Student: Which surface of the target does this nanobody cover? The target is a Bacteroidota cAMP-binding domain, from CRP or a regulatory subunit of cAMP-dependent protein kinases.

Target sequence: MAKELIDHFRNYIALDTEEAEQIMGFFQSKNCRKREELVATGTKSKFHFFVVKGCLRMFFTDQKGNEQTIQFAIENWWLTDYFAFENQMTMGFTIQALEQTNVFQITYKDQEKLLKQFPKLERYFRLIYQRAYSASQLRTKYFYDFSREEFYHHFNDNFPEFTRRIPQHILASFLNMTPEYLSEIKSKKRS

Starting binder: QVQLVESGGGSVQAGGSLRLSCAASGSISSFAIAGWFRQAPGKEREGVAALLIKSGILYYANSVKGRFTVSLDNAKNTVYLQMNSLKPEDTALYYCAAGGLGAYVTGRRSAMDYWGQGTQVTVSA

Computed backbone of the complex, before any changes:
Amino acid sequence: MAKELIDHFRNYIALDTEEAEQIMGFFQSKNCRKREELVATGTKSKFHFFVVKGCLRMFFTDQKGNEQTIQFAIENWWLTDYFAFENQMTMGFTIQALEQTNVFQITYKDQEKLLKQFPKLERYFRLIYQRAYSASQLRTKYFYDFSREEFYHHFNDNFPEFTRRIPQHILASFLNMTPEYLSEIKSKKRS
Amino acid sequence: QVQLVESGGGSVQAGGSLRLSCAASGSISSFAIAGWFRQAPGKEREGVAALLIKSGILYYANSVKGRFTVSLDNAKNTVYLQMNSLKPEDTALYYCAAGGLGAYVTGRRSAMDYWGQGTQVTVSA
């Protein structure tokens, strides 16, 4: 459990054993069941989550009552509503486990203390946020460049294990299409 | 440049109501998020309420949930804060703010691109 987070930090920064032990003292471990809501829209933003094993999604419910999935997080990924977390506001989204999931979680105040005590983690978070932002920019570009069918094929070709792991109705939500249309696309032959 | 101008501040008794307005000189619909922050004497500036402009997703500080409502009038290019059941603890200088998606960039502090000058709200016991 602690090994996964420390190993992920070590991909970006040097940490000795004593530092690693001290850093892990800032985090709580949490086990989540399939479909468990870690935090619901309109409730207090409390935690920044790191996925040790499993899968989270973040979604909102639109005015028509449809769930709109805007982000996933799998192993070694961070997830929260960053605006709510930074400003200590209520959540604008719901975060839900899509399968049995283990996370580490840290409060805003403890994260601020962590970064003061271990300034090299500022570099770590900058680098992972840059990677996350780059992925978001690319997703945005794909919505402009591709039809939804083309986007599915491009996404599936680059992330096949991920697309098989996600329930179809949730994947359809993420791609902004109906589950029926996604089924149709998956059954078609490509030219 | 976009300018944000707040109005509607003033003095009220506890339990009273006020409505703050924030008029934008440019199109507010060009931003991702708009909202309200406040700073009480001797305290750090804190978020009060915010709204994602296109989706309508709402954010509220825990201390104001259920009492305050943020809204947007696109036609008037104005963001409102309806403040009900006011408490002395709500006394502060209230700022309107707006920003692009970069306002979600994680780090030590929230980054809104534009801020108003602030309007004072005073709630007496």
């Amino acid at each position: 459990m602690a090994k996964e987070l420390i190993d992920h930090f070590r991909n970006y920064i040097a940490l000795d054993t004593e530092e690693a032990e001290q850093i892990m003292g800032f985090f709580q471990s949490k086990n989540c069941r399939k479909r468990e809501e870690l935090v619901a829209t309109g409730t207090k933003s409390k935690f920044h989550f790191f996925v040790v094993k499993g899968c989270l999604r973040m979604f909102f419910t639109d005015q028509k009552g449809n769930e709109q999935t805007i982000q996933f997080a799998i192993e070694n990924w961070w997830l929260t509503d960053y605006f709510a977390f930074e400003n200590q506001m209520t959540m604008g989204f719901t975060i839900q486990a899509l399968e049995q999931t283990n996370v580490f979680q840290i409060t805003y105040k403890d994260q601020e203390k962590l970064l003061k005590q271990f300034p090299k983690l500022e570099r770590y978070f900058r680098l992972i946020y840059q990677r996350a932002y780059s992925a978001s920019q690319l997703r945005t570009k794909y919505f402009y460049d591709f039809s939804r069918e083309e986007f599915y094929h491009h996404f599936n070709d680059n992330f096949p294990e991920f697309t098989r792991r996600i329930p179809q109705h949730i994947l359809a939500s993420f791609l902004n299409m109906t589950p029926e249309y996604l089924s149709e696309i998956k059954s078609k032959k490509r030219s | 440049q976009v300018q944000l101008v707040e109005s509607g501040g003033g003095s009220v008794q506890a339990g009273g109501s006020l409505r703050l307005s924030c008029a934008a000189s440019g199109s507010i619909s060009s931003f991702a998020i708009a909202g309200w922050f406040r700073q009480a004497p001797g305290k750090e500036r804190e978020g009060v309420a915010a709204l994602l402009i296109k989706s309508g997703i709402l954010y509220y500080a825990n201390s104001v949930k259920g009492r305050f409502t943020v809204s947007l009038d696109n036609a008037k290019n104005t963001v409102y804060l309806q403040m009900n059941s006011l408490k002395p603890e709500d006394t502060a200088l209230y700022y309107c703010a707006a920003g692009g998606l970069g306002a979600y960039v994680t780090g030590r502090r929230s980054a809104m691109d534009y801020w108003g000058q602030g309007t004072q709200v005073t709630v007496s016991a």

Tutor: It covers a largely hydrophobic patch around the target's helical Phe83, strand residue Phe60 and the loop from Met89 to Phe93, bordered by Asp81, Gly42 and Lys44. Numbering is sequential along each chain, not by an antibody scheme. Nothing here has been made or assayed; structures and outcomes alike are computed.

Student: The first step swaps binder arginine 108 to lysine, where the arginine grazes target Glu86. What would you expect?

Tutor: Expect roughly unchanged binding. Lysine also just reaches Glu86, so either positive side chain seems adequate. The starting design remains the template, the best version so far, on which each step builds.

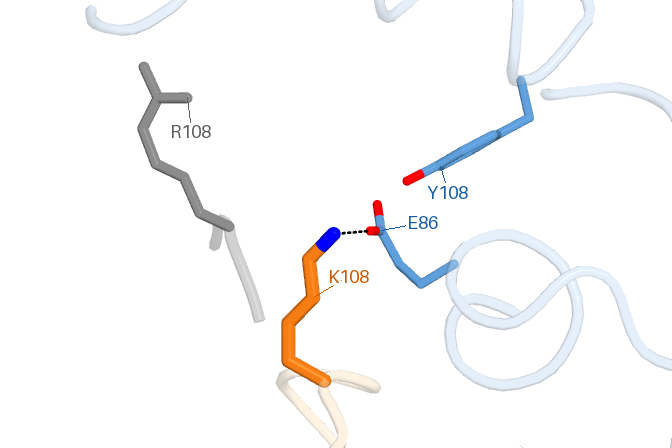
Arginine 108 to lysine near target Glu86 and Tyr108, with the old binder laid onto the new pose, the old side chain gray, the new orange and target residues blue. Dashes in these pictures mark polar contacts in a single prediction; some don't hold up in repeat predictions, and the text doesn't count them.

Student: Binder Tyr104 rests against target Phe83, while Val105 has no lasting contact. Would tyrosine 104 to phenylalanine plus valine 105 to glutamate help or hurt?

Tutor: Help, by prediction, and both enter the template. Phe104 meets target Phe83 and Phe93, and Glu105 lies against target Tyr133. Losing the hydroxyl may suit those nonpolar rings, but this step cannot divide the credit.

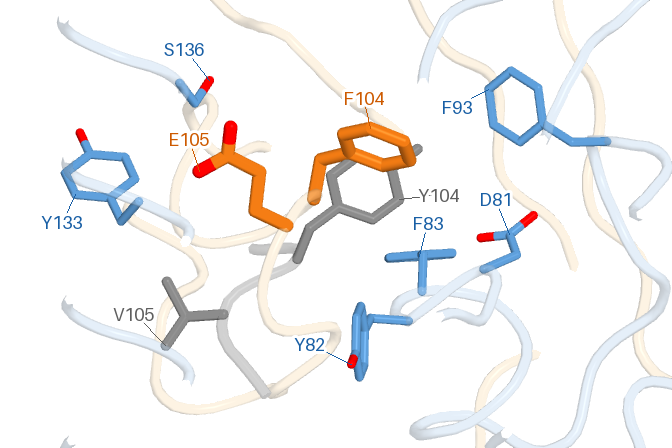
Tyrosine 104 to phenylalanine and valine 105 to glutamate, with target Phe83, Phe93, Tyr133 and Ser136.

Student: Binder Ile57 nestles against target Phe60, Gly92 and Phe93. How does isoleucine 57 to alanine alter the interaction?

Tutor: The predicted interaction is greatly diminished, so isoleucine stays. No reliable bound arrangement emerges. A methyl group is probably too short to fill the space beside those rings.

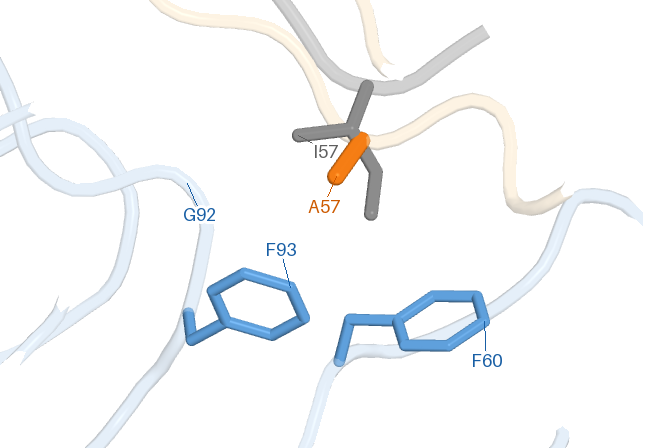
Isoleucine 57 to alanine, with target Phe60, Gly92 and Phe93.

Student: Binder Ala111, in CDR3, has no regular partner on the target. Give me a call on alanine 111 to serine: keep, cut or indifferent?

Tutor: Cut; predicted binding worsens sharply, and the binder's placement becomes uncertain. Contacts don't explain this. Perhaps the added hydroxyl disturbs the loop's own shape.

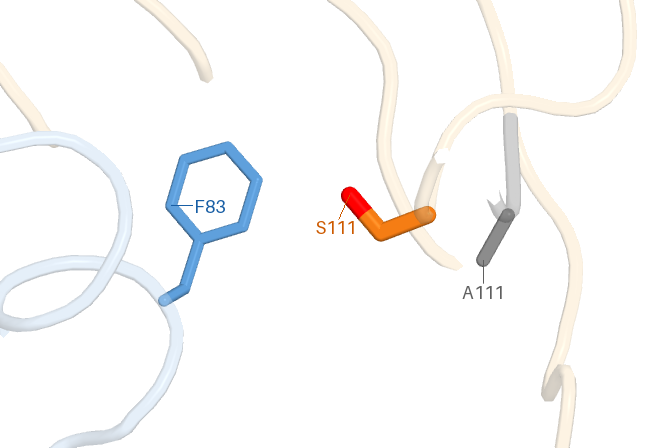
Alanine 111 to serine, laid onto the earlier pose, with target Phe83.

Student: Binder Glu105 lies against target Tyr133. Is the reversal, glutamate 105 to valine, positive, negative or null for affinity?

Tutor: Negative, as computed, so glutamate stays. Valine touches Tyr133 here too, so that contact alone doesn't explain the difference. This isolates a benefit from glutamate, whose carboxylate may better suit the nearby hydroxyls of target Tyr133 and Ser136.

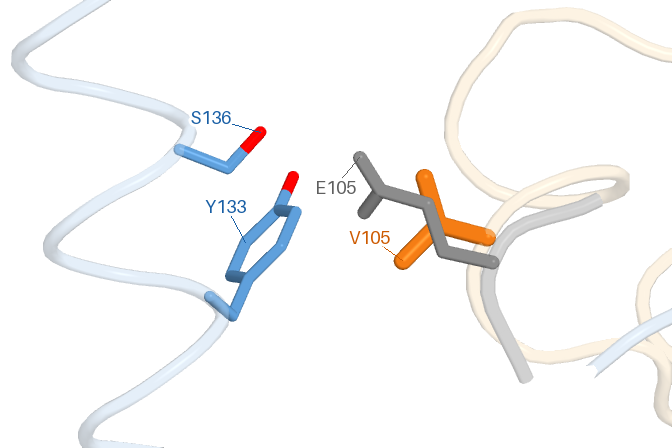
Glutamate 105 to valine, with target Tyr133 and Ser136.

Student: Neither Ile53 nor Ala111 of the binder consistently touches the target. Does isoleucine 53 to valine with alanine 111 to serine make a better or worse binder?

Tutor: A far worse one in the prediction, without a dependable pose, and neither swap is kept. Ser111 alone does similar damage, so we learn little about Val53.

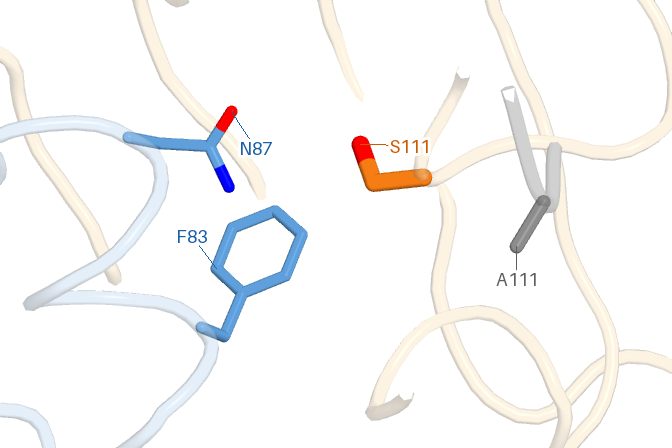
Alanine 111 to serine, laid onto the earlier pose, with target Phe83 and Asn87.

Student: Binder Ala50 sits against target Phe83, Thr106 brushes target Tyr82 and Glu86, and Gly107's backbone hydrogen-bonds to target Asn87. What would you expect from alanine 50 to lysine, threonine 106 to serine and glycine 107 to alanine?

Tutor: Expect much weaker binding, so the template stands. There is no trustworthy complex to inspect. Lysine may crowd Phe83 with a long, charged chain, or alanine may restrict the loop's backbone, but the causes aren't separated.

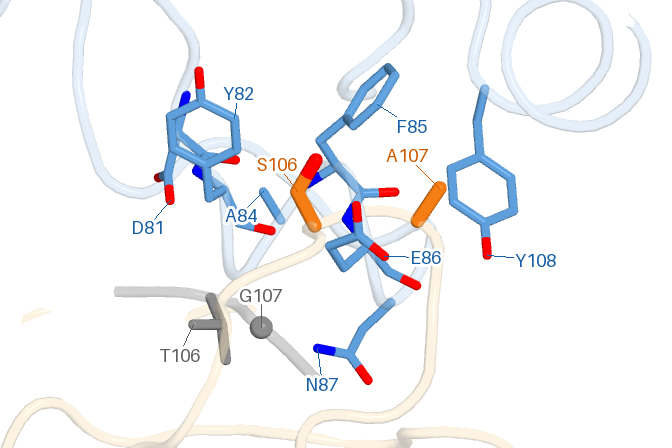
Glycine 107 to alanine and threonine 106 to serine, laid onto the earlier pose, with target Tyr82, Glu86 and Asn87.

Student: Binder Leu58 skims target Met91 and Gly92, Phe104 meets target Phe83 and Phe93, and Glu105 touches target Tyr133. Would leucine 58 to phenylalanine, phenylalanine 104 to leucine and glutamate 105 to histidine help or hurt?

Tutor: Hurt badly, as modelled, and all are dropped. The binder finds no convincing position. Losing the flat ring at 104 or the carboxylate at 105 could matter, as could extra bulk at 58.

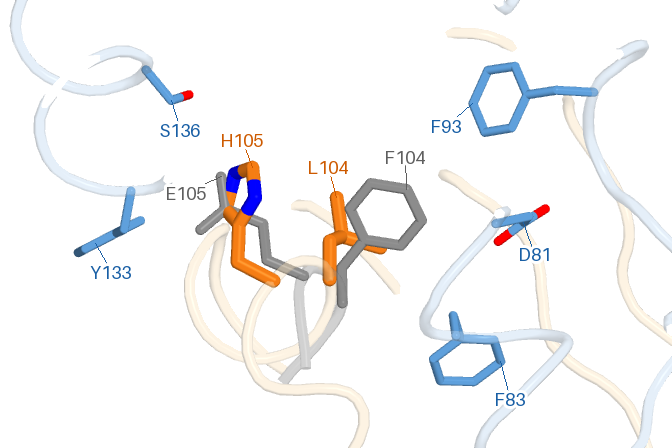
Phenylalanine 104 to leucine and glutamate 105 to histidine, with target Phe83, Phe93, Tyr133 and Ser136.

Student: Binder Tyr59 hydrogen-bonds to target Asp81 and presses against it, along with Phe83, Ala84, Met89 and Gly92. How does tyrosine 59 to leucine alter the interaction?

Tutor: The computed interaction is severely diminished, with no clear bound geometry, so tyrosine stays. Leucine is hydrophobic but has neither the broad ring nor the hydroxyl, and this partly polar site probably uses both.

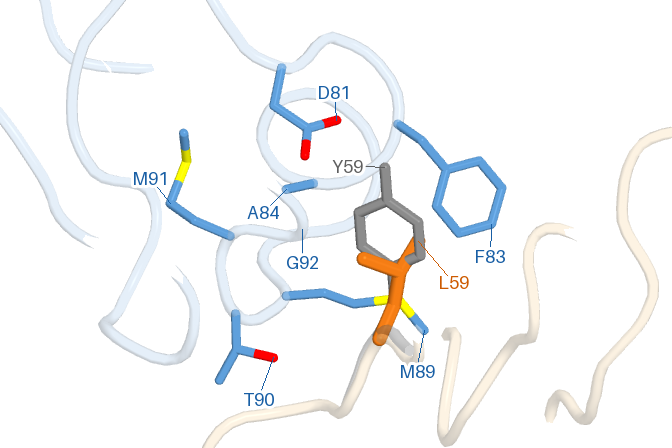
Tyrosine 59 to leucine, laid onto the earlier pose, with target Asp81, Phe83, Ala84, Met89 and Gly92.

Student: Now tyrosine 59 to leucine comes with leucine 52 to phenylalanine and alanine 103 to glycine. Besides Tyr59's contacts, binder Leu52 grazes target Phe93, and Ala103 grazes target Phe83. Keep, cut or indifferent?

Tutor: Cut; predicted binding falls steeply, and the pose is again unresolved. Losing Tyr59 could account for that. The other swaps don't rescue it, though their individual effects are unknown.

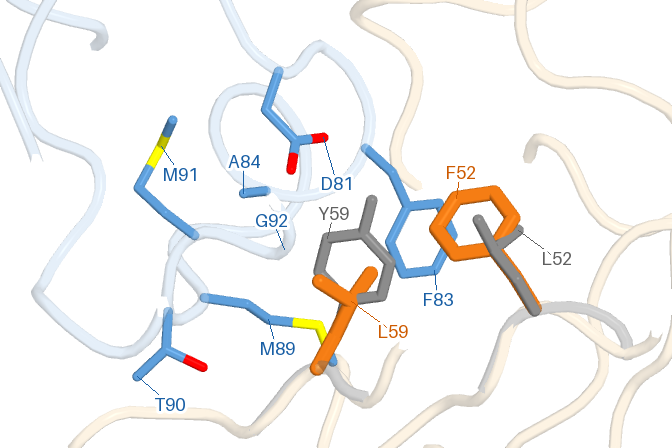
Tyrosine 59 to leucine and leucine 52 to phenylalanine, laid onto the earlier pose, with target Asp81, Phe83 and Met89 through Gly92.

Student: Binder Phe31 and Leu101 lack lasting target contacts, and Leu58 skims target Met91 and Gly92. How do you rate phenylalanine 31 to leucine, leucine 58 to glutamine and leucine 101 to lysine for affinity?

Tutor: Positive, by prediction, and all join the template. Lys101 hydrogen-bonds to target Thr140, Gln58 lightly touches target Thr90, Met91 and Gly92, and Leu31 stays unengaged. The new bond is a plausible reason, but no swap is isolated.

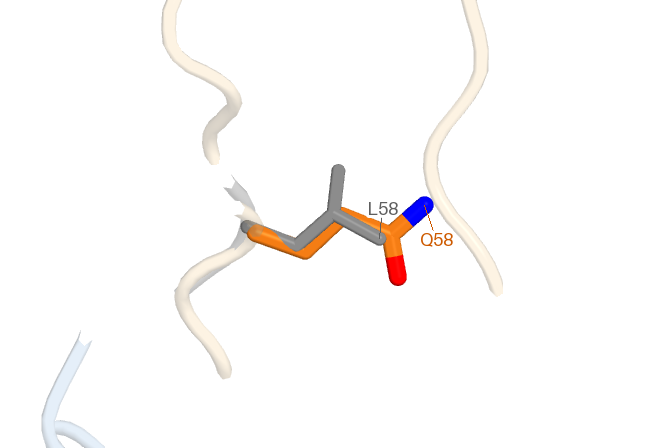
Leucine 58 to glutamine, with no target residue near enough to draw.

Student: Binder Lys101 now bonds to target Thr140, while Thr106 brushes target Tyr82 and Glu86. Does lysine 101 to threonine with threonine 106 to proline give a better or worse binder?

Tutor: A much worse one, as computed, so both are discarded. Its placement is unreliable. Threonine may be too short to reach Thr140, and proline may bend CDR3 out of shape.

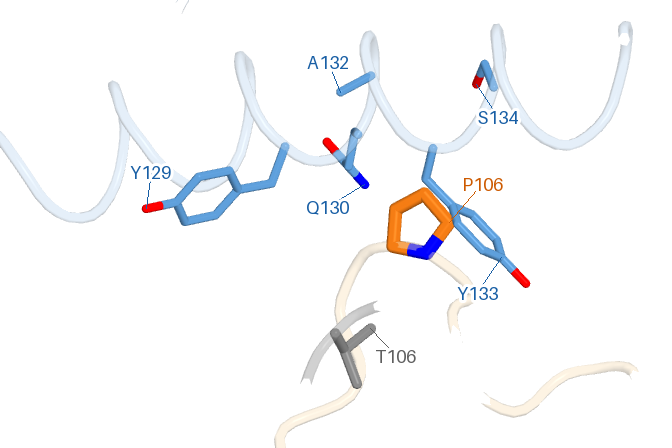
Threonine 106 to proline, laid onto the earlier pose, with target Tyr129, Gln130 and Tyr133.

Student: Binder Leu52 grazes target Phe93, Gln58 skims target Thr90 through Gly92, and Gly107's backbone bonds to target Asn87. What would you expect from leucine 52 to tyrosine, glutamine 58 to tyrosine and glycine 107 to tyrosine?

Tutor: Expect far weaker binding, leaving the template as it is. No credible complex appears. The large rings may not fit, particularly in place of glycine, but any of them could be responsible.

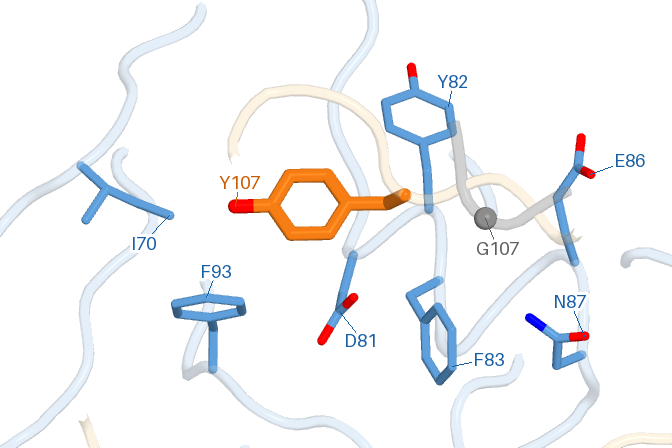
Glycine 107 to tyrosine, with target Tyr82, Phe83, Glu86 and Asn87.

Student: Binder Ala111 still has no regular target contact. Would alanine 111 to serine help or hurt on the current template?

Tutor: Hurt, the prediction says, though less severely than before, and alanine stays. Serine gains no lasting contact either, so the cause may again lie within the binder.

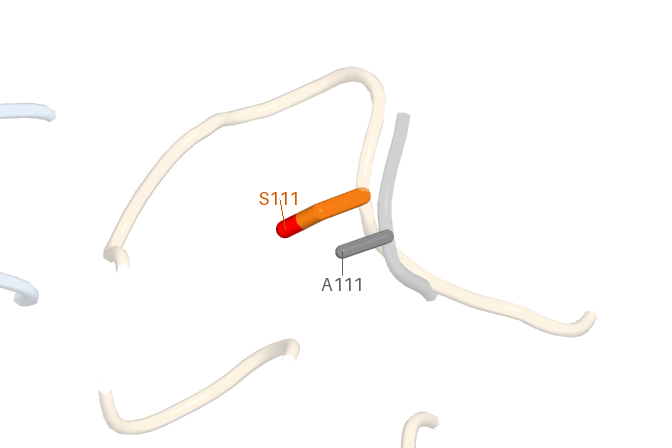
Alanine 111 to serine, with no target residue close enough to show.

Student: Binder Leu52 only just reaches target Phe93. How does leucine 52 to lysine alter the interaction?

Tutor: The modelled interaction is greatly diminished, so leucine remains. Lysine holds no contact with the target, and binder Gly107 loses its backbone bond to target Asn87. A charge beside the aromatic patch may unsettle CDR3 as well as its own site.

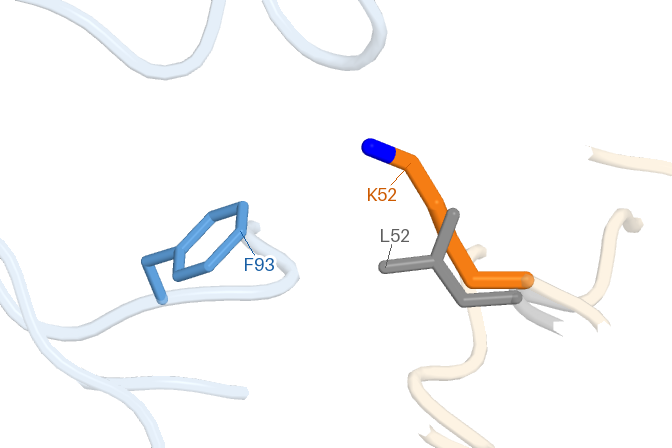
Leucine 52 to lysine, with target Phe93.

Student: Binder Asp113, in CDR3, makes no persistent target contact. Your call on aspartate 113 to glutamine?

Tutor: Keep; predicted binding improves, and this becomes the template. Gln113 has no persistent partner either, so contacts don't explain the gain. Removing a negative charge might alter the loop's shape or its electrostatics.

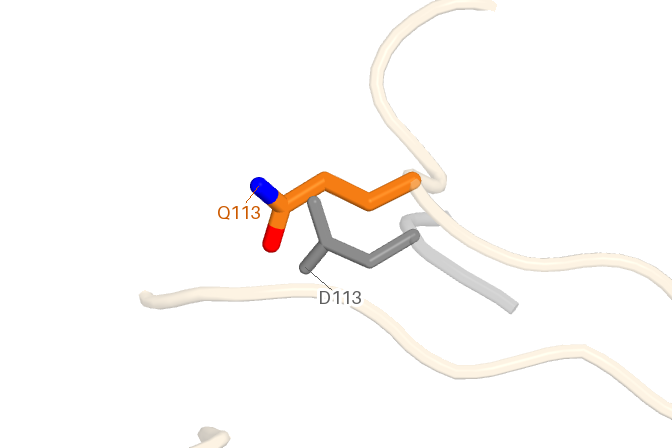
Aspartate 113 to glutamine, with no target residue near enough to draw.

Student: Which design comes out best overall?

Tutor: That template, which is predicted to bind far better than the start. It carries Leu31, Gln58, Lys101, Phe104, Glu105 and Gln113, and its modelled interface is confident.

Final binder: QVQLVESGGGSVQAGGSLRLSCAASGSISSLAIAGWFRQAPGKEREGVAALLIKSGIQYYANSVKGRFTVSLDNAKNTVYLQMNSLKPEDTALYYCAAGGKGAFETGRRSAMQYWGQGTQVTVSA

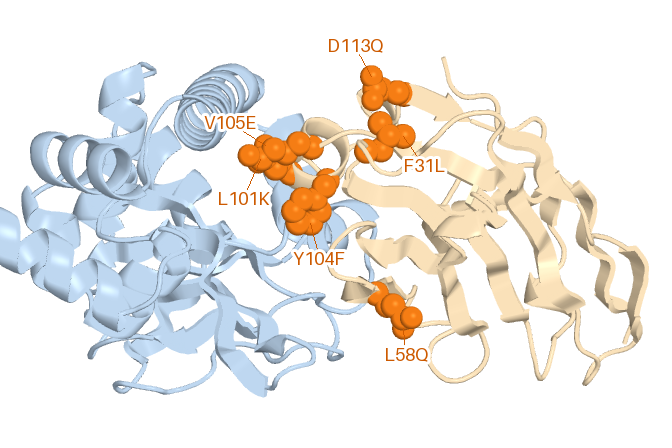
The whole final complex, with the target pale blue, the binder pale orange and side chains that differ from the start as orange spheres.

Student: So what does this target want from a binder?

Tutor: The predictions favor nonpolar cover for its phenylalanines. Binder Ile33, Ala50, Phe104 and Met112 surround target Phe83, while binder Leu52, Ile57 and Phe104 meet target Phe93, with Ile57 also reaching target Phe60. Single swaps support a substantial hydrophobic side chain at 57, leucine over lysine at 52, and tyrosine at 59, whose ring covers the patch while its hydroxyl can bond to target Asp81.

Around that center, they favor polar partners. In the final model, binder Lys101 hydrogen-bonds to target Ser136 and Thr140, Glu105 to target Ser136, and Gly107's backbone to target Asn87. The binder's framework joins in, with Tyr60 bonding to target Thr90 and Lys65 to the backbone of target Gly42, although no step probes those.

They disfavor shrinking binder Ile57, trading Tyr59 for leucine, putting lysine at 52 or returning to valine at 105. Lysine at 50, proline at 106 and larger residues at 107 are suspect, but appear only in combinations. Even without direct contact, the predictions favor alanine over serine at 111 and glutamine over aspartate at 113.